# Tuning a minibinder against a sugar kinase

The target is a sugar kinase: MKFYVIGDVTVDHLYHLDQLPTPGSETAPSRSTMEPGGAGGTISVTLARLGHSVILAARVGDDPFAEYALGRVRGSGVSEAAIQRDPDHLTSTITVMQTPDGLRAMISDGAANRQLDPAKLKKKDVETSDALIISAYSLTEGPQREYSLKAIEAAKNAKKPVPVFIDLGTGAVNKAGTKLEQDVIGADYLMLNQHELLALTGTGSISTALAQLGAGGARRVIVKVGKMGSIVWTPDETELVDAVPPEGNVVDSTGAGDTFTAAFAHAALSGLPLARAARAANAAGALAATRFGAQSREITPGDLATVMTKK

The starting minibinder is: MDEDREHEEEFRRLLRELKEVFERLKNGDNPEDRKEFKRLVFELMMNHGIDDDDIDRIFDGDDIWDFFWR

Modelled complex:
Amino acid sequence: MKFYVIGDVTVDHLYHLDQLPTPGSETAPSRSTMEPGGAGGTISVTLARLGHSVILAARVGDDPFAEYALGRVRGSGVSEAAIQRDPDHLTSTITVMQTPDGLRAMISDGAANRQLDPAKLKKKDVETSDALIISAYSLTEGPQREYSLKAIEAAKNAKKPVPVFIDLGTGAVNKAGTKLEQDVIGADYLMLNQHELLALTGTGSISTALAQLGAGGARRVIVKVGKMGSIVWTPDETELVDAVPPEGNVVDSTGAGDTFTAAFAHAALSGLPLARAARAANAAGALAATRFGAQSREITPGDLATVMTKK
Amino acid sequence: MDEDREHEEEFRRLLRELKEVFERLKNGDNPEDRKEFKRLVFELMMNHGIDDDDIDRIFDGDDIWDFFWR
């Protein structure tokens, strides 16, 4: 299968701190780590490891962090033909500060990602793909928003329409609020977690949120519900799809949602029913969480084969 | 207004039923109670905003996920 993916590429910095810094203080971490990240990077790497041809559309700076951010993208054979370089903006970074008592703060800077130049979109690359996958943060603002909207239009207007998968992401809904609904509701597949669903729709329950999306024309919504698995919704049915028990200990859930989205698209395009595609995605997300770092766990077709053939 | 109170009463009833089914499952695992357990969890998620962190908090260190995943 050929996938066109629009989403961010980042360098993720994690600092373990005794306490969060306060104004005027200087805080040293007990541990710091650095990993390649971003929804665009993680979805693309996961799809490539599942045996697909992938074009990733993202923009990085002309700085040393660009090569680090793209390290696993390149190592997995993802096409860099739609990767842009920005002479004026830095490669995106995400800083996470974490304490032993569970306090967490983040600094996220889209940076070069936001500047993805829509004039460089090769519409034929989208039109000849088997699917377009968009992280909805790419729909929130700037030239990247314009790029993403043009790609959706190209997918819709292709001679053989290209299915559009949109993964919402917490960052997108925090930035755009309920206004984002109009940009994502027309997707062929909308994937999001429970919190994101309620925030996107401005509602208090999953059933109310899904009814609102249905009234607005949503076709397929997949709600990630953590240890309970995922909910598959269409206008005709709603089904809870059980989580797949983790084989190992949960170490780091970073990137599990992006891995879920990639595995779901993989299974759905293989012709599986939505519930079975969601079950494969549950398994992929659980496997991803057994390793530290968003892109560190390799998930192969073999890892998913048994789950995809079971009911 | 009366719908809000009725909604809260339904929540408390469902939560009570869930705790009762879980106690039965601890004393004798069977398919009927597993089905009811999953139904109650689903209803709480769909209509009452319950997530997996809430379930962990409600059952405080019990090994509830083994019964859910079987």

Every structure here is a computed model of the two proteins together, and every outcome is a prediction, not a measurement.

## 1. K38D+M45R+D56N

The binder's Met45, in helix 2, nestles among the target's Val225, Met228, Ile231 and Leu240. Its Lys38 and Asp56 form salt bridges with target Asp242 and Lys227, respectively.

The modelled interface deteriorates sharply, and the mutant has no reliable placement on the target. Arginine probably brings an unwelcome charge into a greasy patch, though the other swaps also remove complementary charges. The starting design remains the running best.

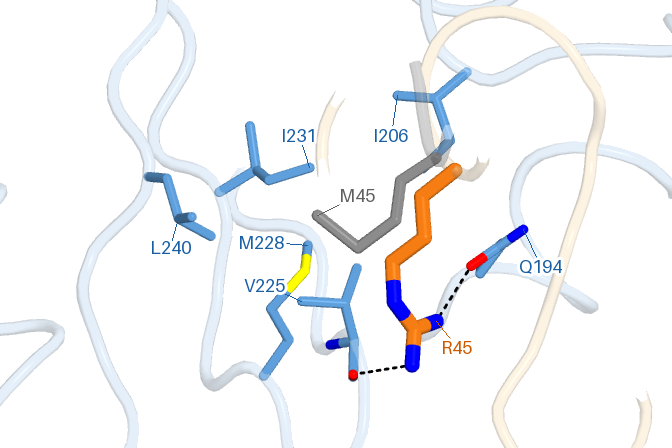
M45R, with the old side chain in gray, the new one in orange, and target residues including Val225, Met228 and Ile231 in blue. In every panel, a dashed line is a polar contact in that particular model; the text follows the consensus of the predictions, so the two can differ.

## 2. E43L+D53E

Neither Glu43 in the binder's helix 2 nor Asp53 in helix 3 keeps in contact with the target.

The modelled interface is essentially unchanged, and the swaps are dropped. The replacements do not engage the target either, which likely explains why.

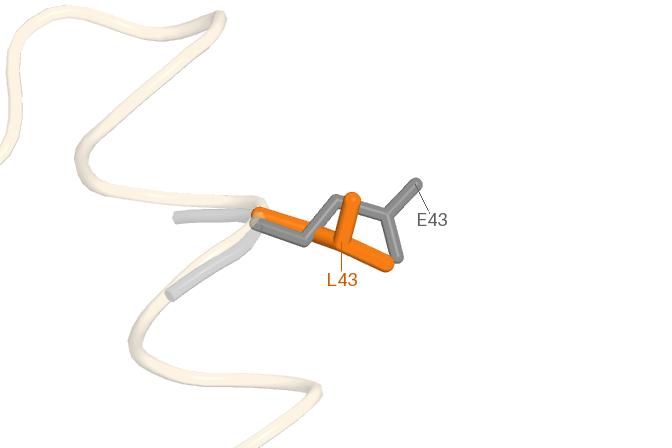
E43L, with no target residue near enough to show.

## 3. F42A+M46N+W65P

Binder Phe42 lies against target Ile231 and Leu240, while binder Met46 meets target Ile206 and Ser207 through packing and backbone hydrogen bonds. Trp65, in the binder's helix 4, rests on target Lys227 and Met228.

This mutant's modelled interface deteriorates badly, leaving no trustworthy arrangement to inspect. All three swaps remove hydrophobic bulk, and proline may also disrupt its helix, so the blame cannot be assigned.

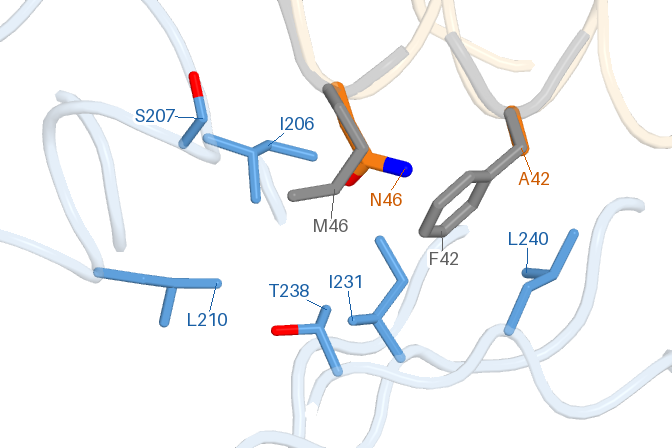
M46N and F42A, overlaid on the earlier design's pose beside target Ile206, Ser207, Ile231 and Leu240.

## 4. F42Q+M46E

Binder Phe42 and Met46, which between them cover target Ile206, Ile231 and Leu240, both become polar.

Again the modelled interface deteriorates severely. Gln42 reaches only target Leu240, while Glu46 keeps the backbone hydrogen bonds and lies against target Ile231. A carboxylate is costly to strip of water, and a hydrocarbon neighbor offers nothing in return, so Glu46 is a plausible culprit, though Gln42 may contribute.

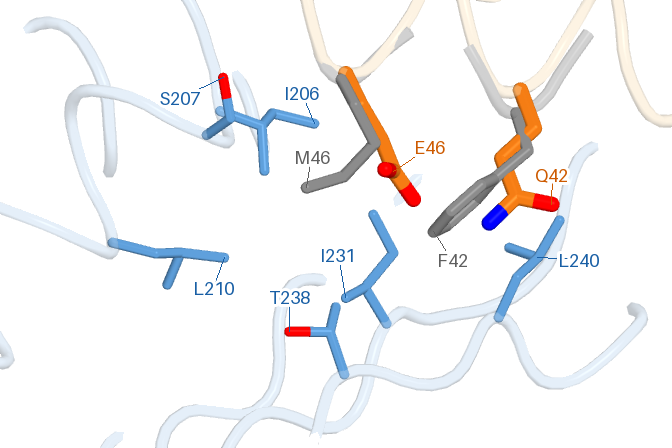
M46E and F42Q near target Ile206, Ser207, Ile231 and Leu240.

## 5. M45F+G49I

The binder's Met45 occupies the hydrophobic patch, and its Gly49, in the loop after helix 2, only grazes target Gln194 and Gly204.

With these swaps the modelled interface deteriorates. Phe45 retains target Val225 and Met228 but loses Ile231 and Leu240, while Ile49 leans on target Gly204. A rigid ring may fit the patch less well than a flexible chain, or isoleucine may strain the loop.

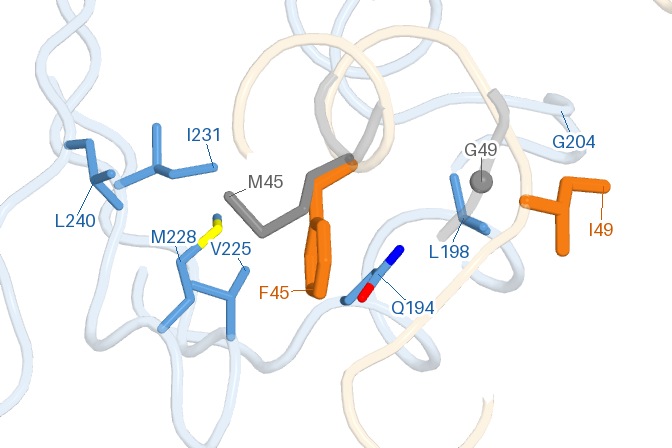
M45F and G49I with target Gly204, Val225, Met228 and their neighbors.

## 6. M46L+D56Y+W69I

Binder Met46 touches target Ile206 and Ser207, and binder Asp56 pairs with target Lys227. The binder's Trp69 hydrogen-bonds to that lysine's backbone and spreads across target Lys227, Ala243, Pro245 and Pro246.

The modelled interface deteriorates. Leu46 preserves the backbone bonds but loses its packing against Ser207, Tyr56 merely brushes Lys227, and Ile69 reaches only Pro245. A looser hold around the lysine seems the likeliest cause.

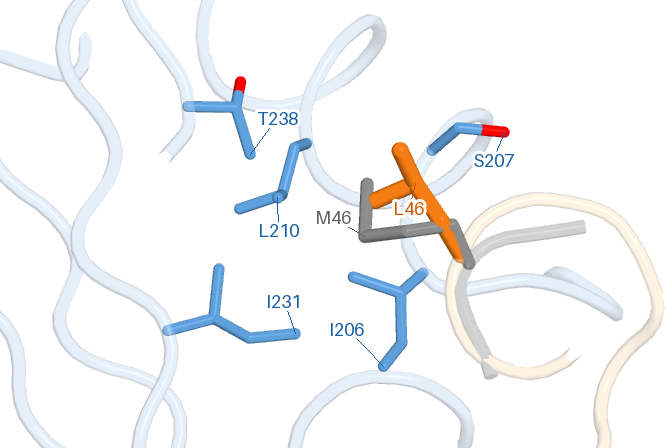
M46L beside target Ile206, Ser207 and Leu210.

## 7. K38R+F42N+M45L

Along the binder's helix 2, Lys38 pairs with target Asp242, Phe42 covers target Ile231 and Leu240, and Met45 sits in the hydrophobic patch.

Overall the modelled interface holds steady, so the running best stays. Arg38 keeps the salt bridge, and Leu45 adds target Ile206 to methionine's contacts. However, Asn42 hardly reaches Leu240, and binder Val41 leaves target Met228. Gains and losses may be cancelling.

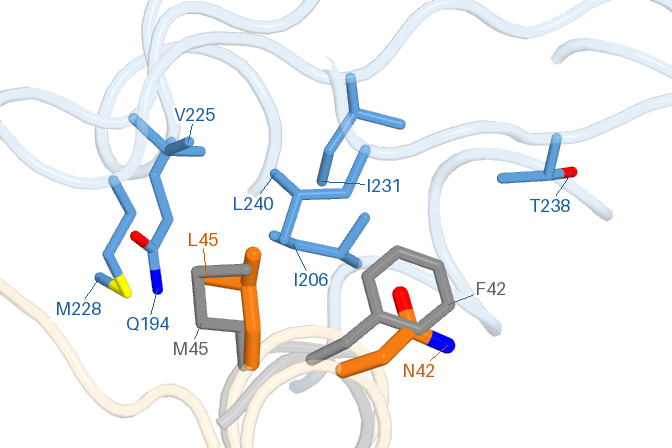
M45L and F42N among target Ile206, Val225, Met228, Ile231 and Leu240.

## 8. M46L+W69E

The binder again gives up Met46, beside target Ile206 and Ser207, and Trp69, which stretches from target Lys227 to Pro246. This time it keeps Asp56.

Here too the modelled interface deteriorates. Leu46 behaves as before, Glu69 touches only target Pro245, and binder Asp52 no longer presses against Lys227. Losing the broad tryptophan ring could explain both this mutant and mutant 6, but they also share M46L.

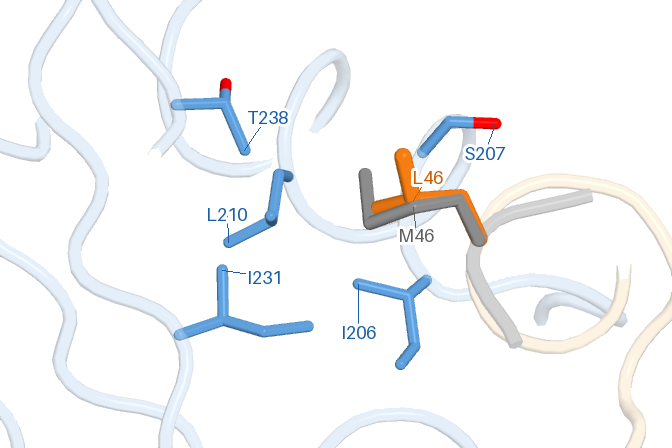
M46L with target Ile206, Ser207, Ile231 and Thr238.

## 9. N47D+D52E

Binder Asn47 hydrogen-bonds to target Ser207. In helix 3, binder Asp52 lies against target Lys227 and hydrogen-bonds to its backbone.

The modelled interface comes out about even, and neither swap is kept. Both replacements preserve those contacts, and Glu52 adds a salt bridge to Lys227. It may be worth little because binder Asp56 already pairs with that charge.

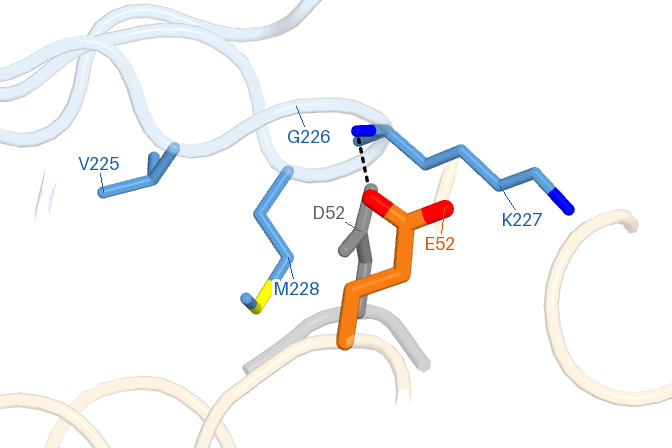
D52E beside the target stretch from Val225 to Met228.

## 10. I50H+D51G+D56V

In the binder's loop, Ile50 makes a backbone hydrogen bond to target Gln194, and Asp51 skims target Gln194 and Met228. Further along, Asp56 supplies the salt bridge to target Lys227.

The modelled interface deteriorates drastically, with no dependable docking. Valine cannot form the salt bridge, and histidine and glycine may unsettle the loop, but these effects cannot be separated.

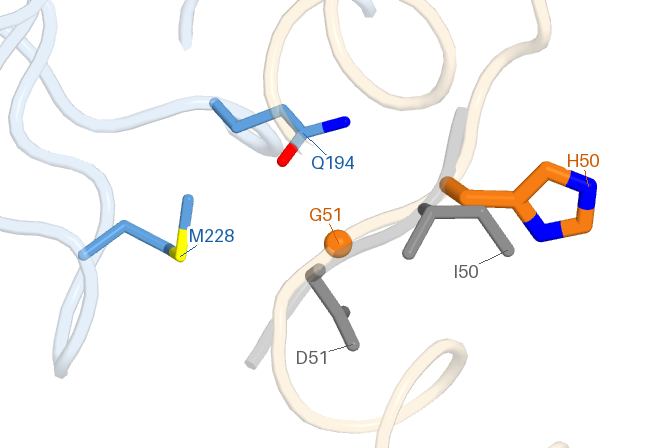
I50H and D51G near target Gln194 and Met228.

## 11. F42Y+F68Y

Two binder phenylalanines each gain a hydroxyl: Phe42, over target Ile231 and Leu240, and Phe68, which rests on target Met228 from helix 4.

The modelled interface improves, making this mutant the running best. Tyr42 stays on Leu240 but leaves Ile231, and Tyr68 stays on Met228. These contacts do not explain the gain, though tyrosine may suit a hydrophobic patch's rim, where its hydroxyl can reach polar surroundings.

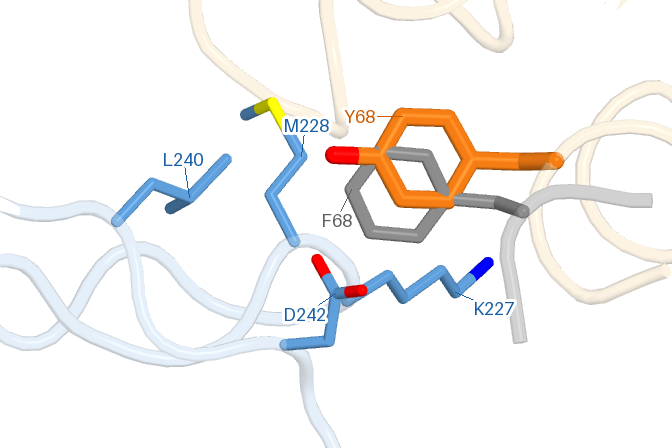
F68Y with target Lys227, Met228, Leu240 and Asp242.

## 12. R12E+L15I

Arg12 and Leu15 belong to the binder's helix 1 and have no lasting contact with the target.

Compared with the new running best, the modelled interface is much the same, and the swaps are left behind. Glu12 and Ile15 also lie outside the interface, probably the reason even a charge reversal is tolerated.

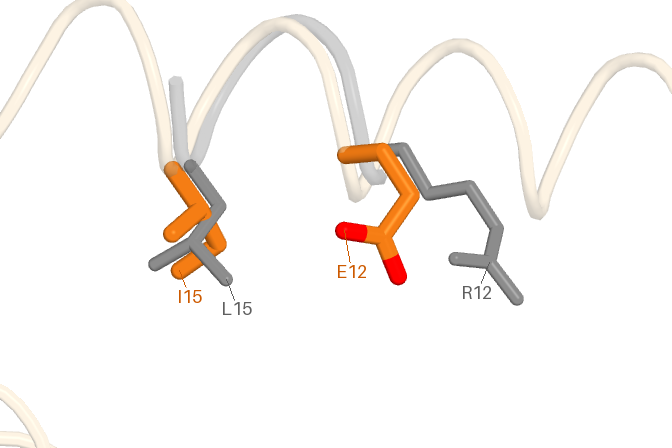
R12E and L15I, with no target residue close enough to draw.

## 13. D51E+D52N+Y68H

Binder Asp51 lightly touches target Gln194 and Met228, binder Asp52 holds target Lys227, and the newly installed Tyr68 rests on Met228.

The modelled interface deteriorates despite several fresh contacts. Glu51 settles against target Gln194 and His195, and His68 keeps Met228 while bonding to the Lys227 backbone. Asn52 retains its hydrogen bond but loses its packing, and target Ile231 trades binder Met45 for Tyr42. Less packing and less negative charge near Lys227 may outweigh the additions.

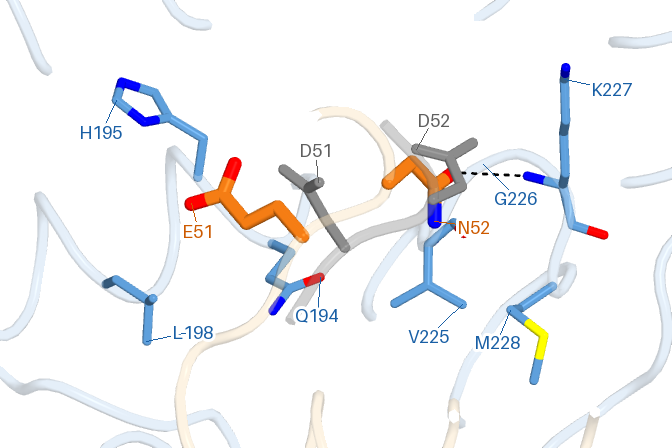
D52N and D51E near target Gln194, His195, Lys227 and Met228.

## 14. K38Y+M45S+G49A

In the running best, Lys38 pairs with target Asp242, and Met45 contacts target Ile206, Val225, Met228 and Ile231. Binder Gly49 just reaches target Gln194, Gly204 and Ser205.

The modelled interface deteriorates steeply, and no convincing complex emerges. Serine is probably too small and polar for the patch, although tyrosine also forfeits a salt bridge and alanine may constrain the loop.

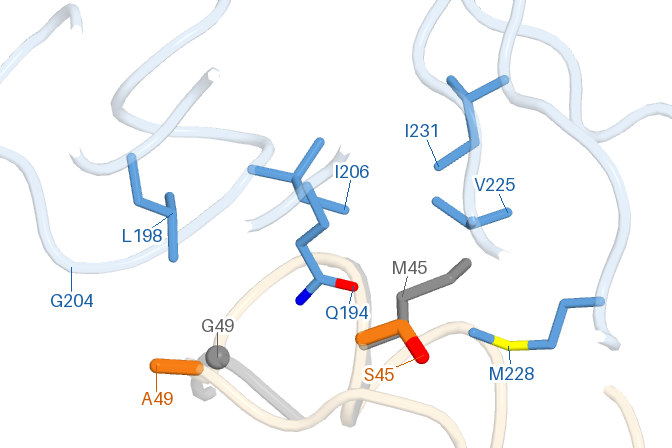
M45S and G49A with target Gln194, Gly204, Ile206 and Met228.

## 15. M45L+G49N+I55L

The binder's Met45 sits in the hydrophobic patch, its Gly49 hovers near target Gln194, Gly204 and Ser205, and its Ile55, in helix 3, has no consistent target partner.

The modelled interface improves, and all three swaps are kept. Leu45 adds target Leu240 to methionine's contacts, Leu55 reaches target Met228, and Asn49 makes only glancing contacts. Binder Met46 shifts its packing from target Ser207 to Ile231, while Trp69 lets go of target Ala243. Fuller hydrophobic coverage is the likely benefit, though no single swap can claim it.

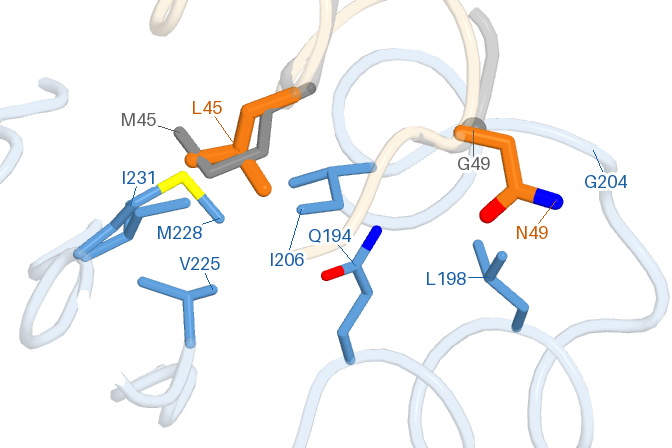
M45L and G49N among target Gln194, Leu198, Ile206, Val225 and Met228.

## What this target wants from a binder

Mutant 15 is the overall best, carrying F42Y+M45L+G49N+I55L+F68Y. Its modelled interface is confidently predicted and greatly improved over the start.

Its sequence is: MDEDREHEEEFRRLLRELKEVFERLKNGDNPEDRKEFKRLVYELLMNHNIDDDDLDRIFDGDDIWDFYWR

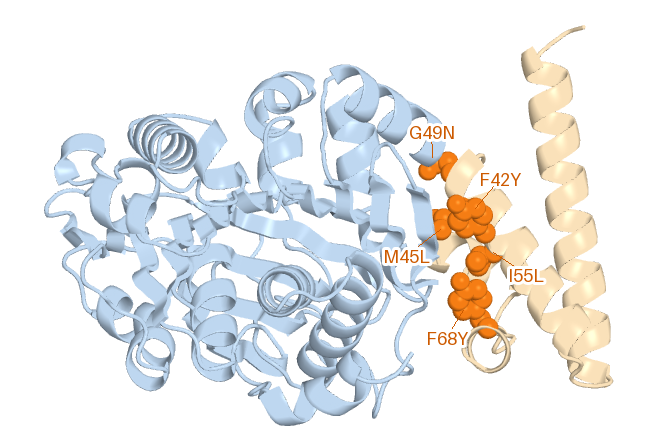
The final complex, with the target in pale blue, the binder in pale orange, and side chains that differ from the start as orange spheres.

The predictions favor a hydrophobic center over target Ile206, Val225, Met228, Ile231 and Leu240. Binder position 45 suits leucine or methionine, supported by Val41, Met46 and Leu55. Tyrosines at binder positions 42 and 68 are favored as a pair, and in the final model Tyr68 also hydrogen-bonds to target Asp242.

Target Lys227 appears to be another anchor, best surrounded by the binder's acidic Asp52 and Asp56 and the broad rings of Trp65 and Trp69. A positive side chain at binder position 38 complements target Asp242. Hydrogen bonds complete the fit, linking binder Met46 to target Ile206 and Ser207, binder Asn47 to Ser207, and binder Ile50 to target Gln194.

The predictions disfavor mutants with a charged, small polar or aromatic residue at binder position 45, a polar one at 46, or a replacement for Asp56 or either tryptophan. Because the swaps come in groups, these warnings are inferences. Changes away from the contact surface make little predicted difference.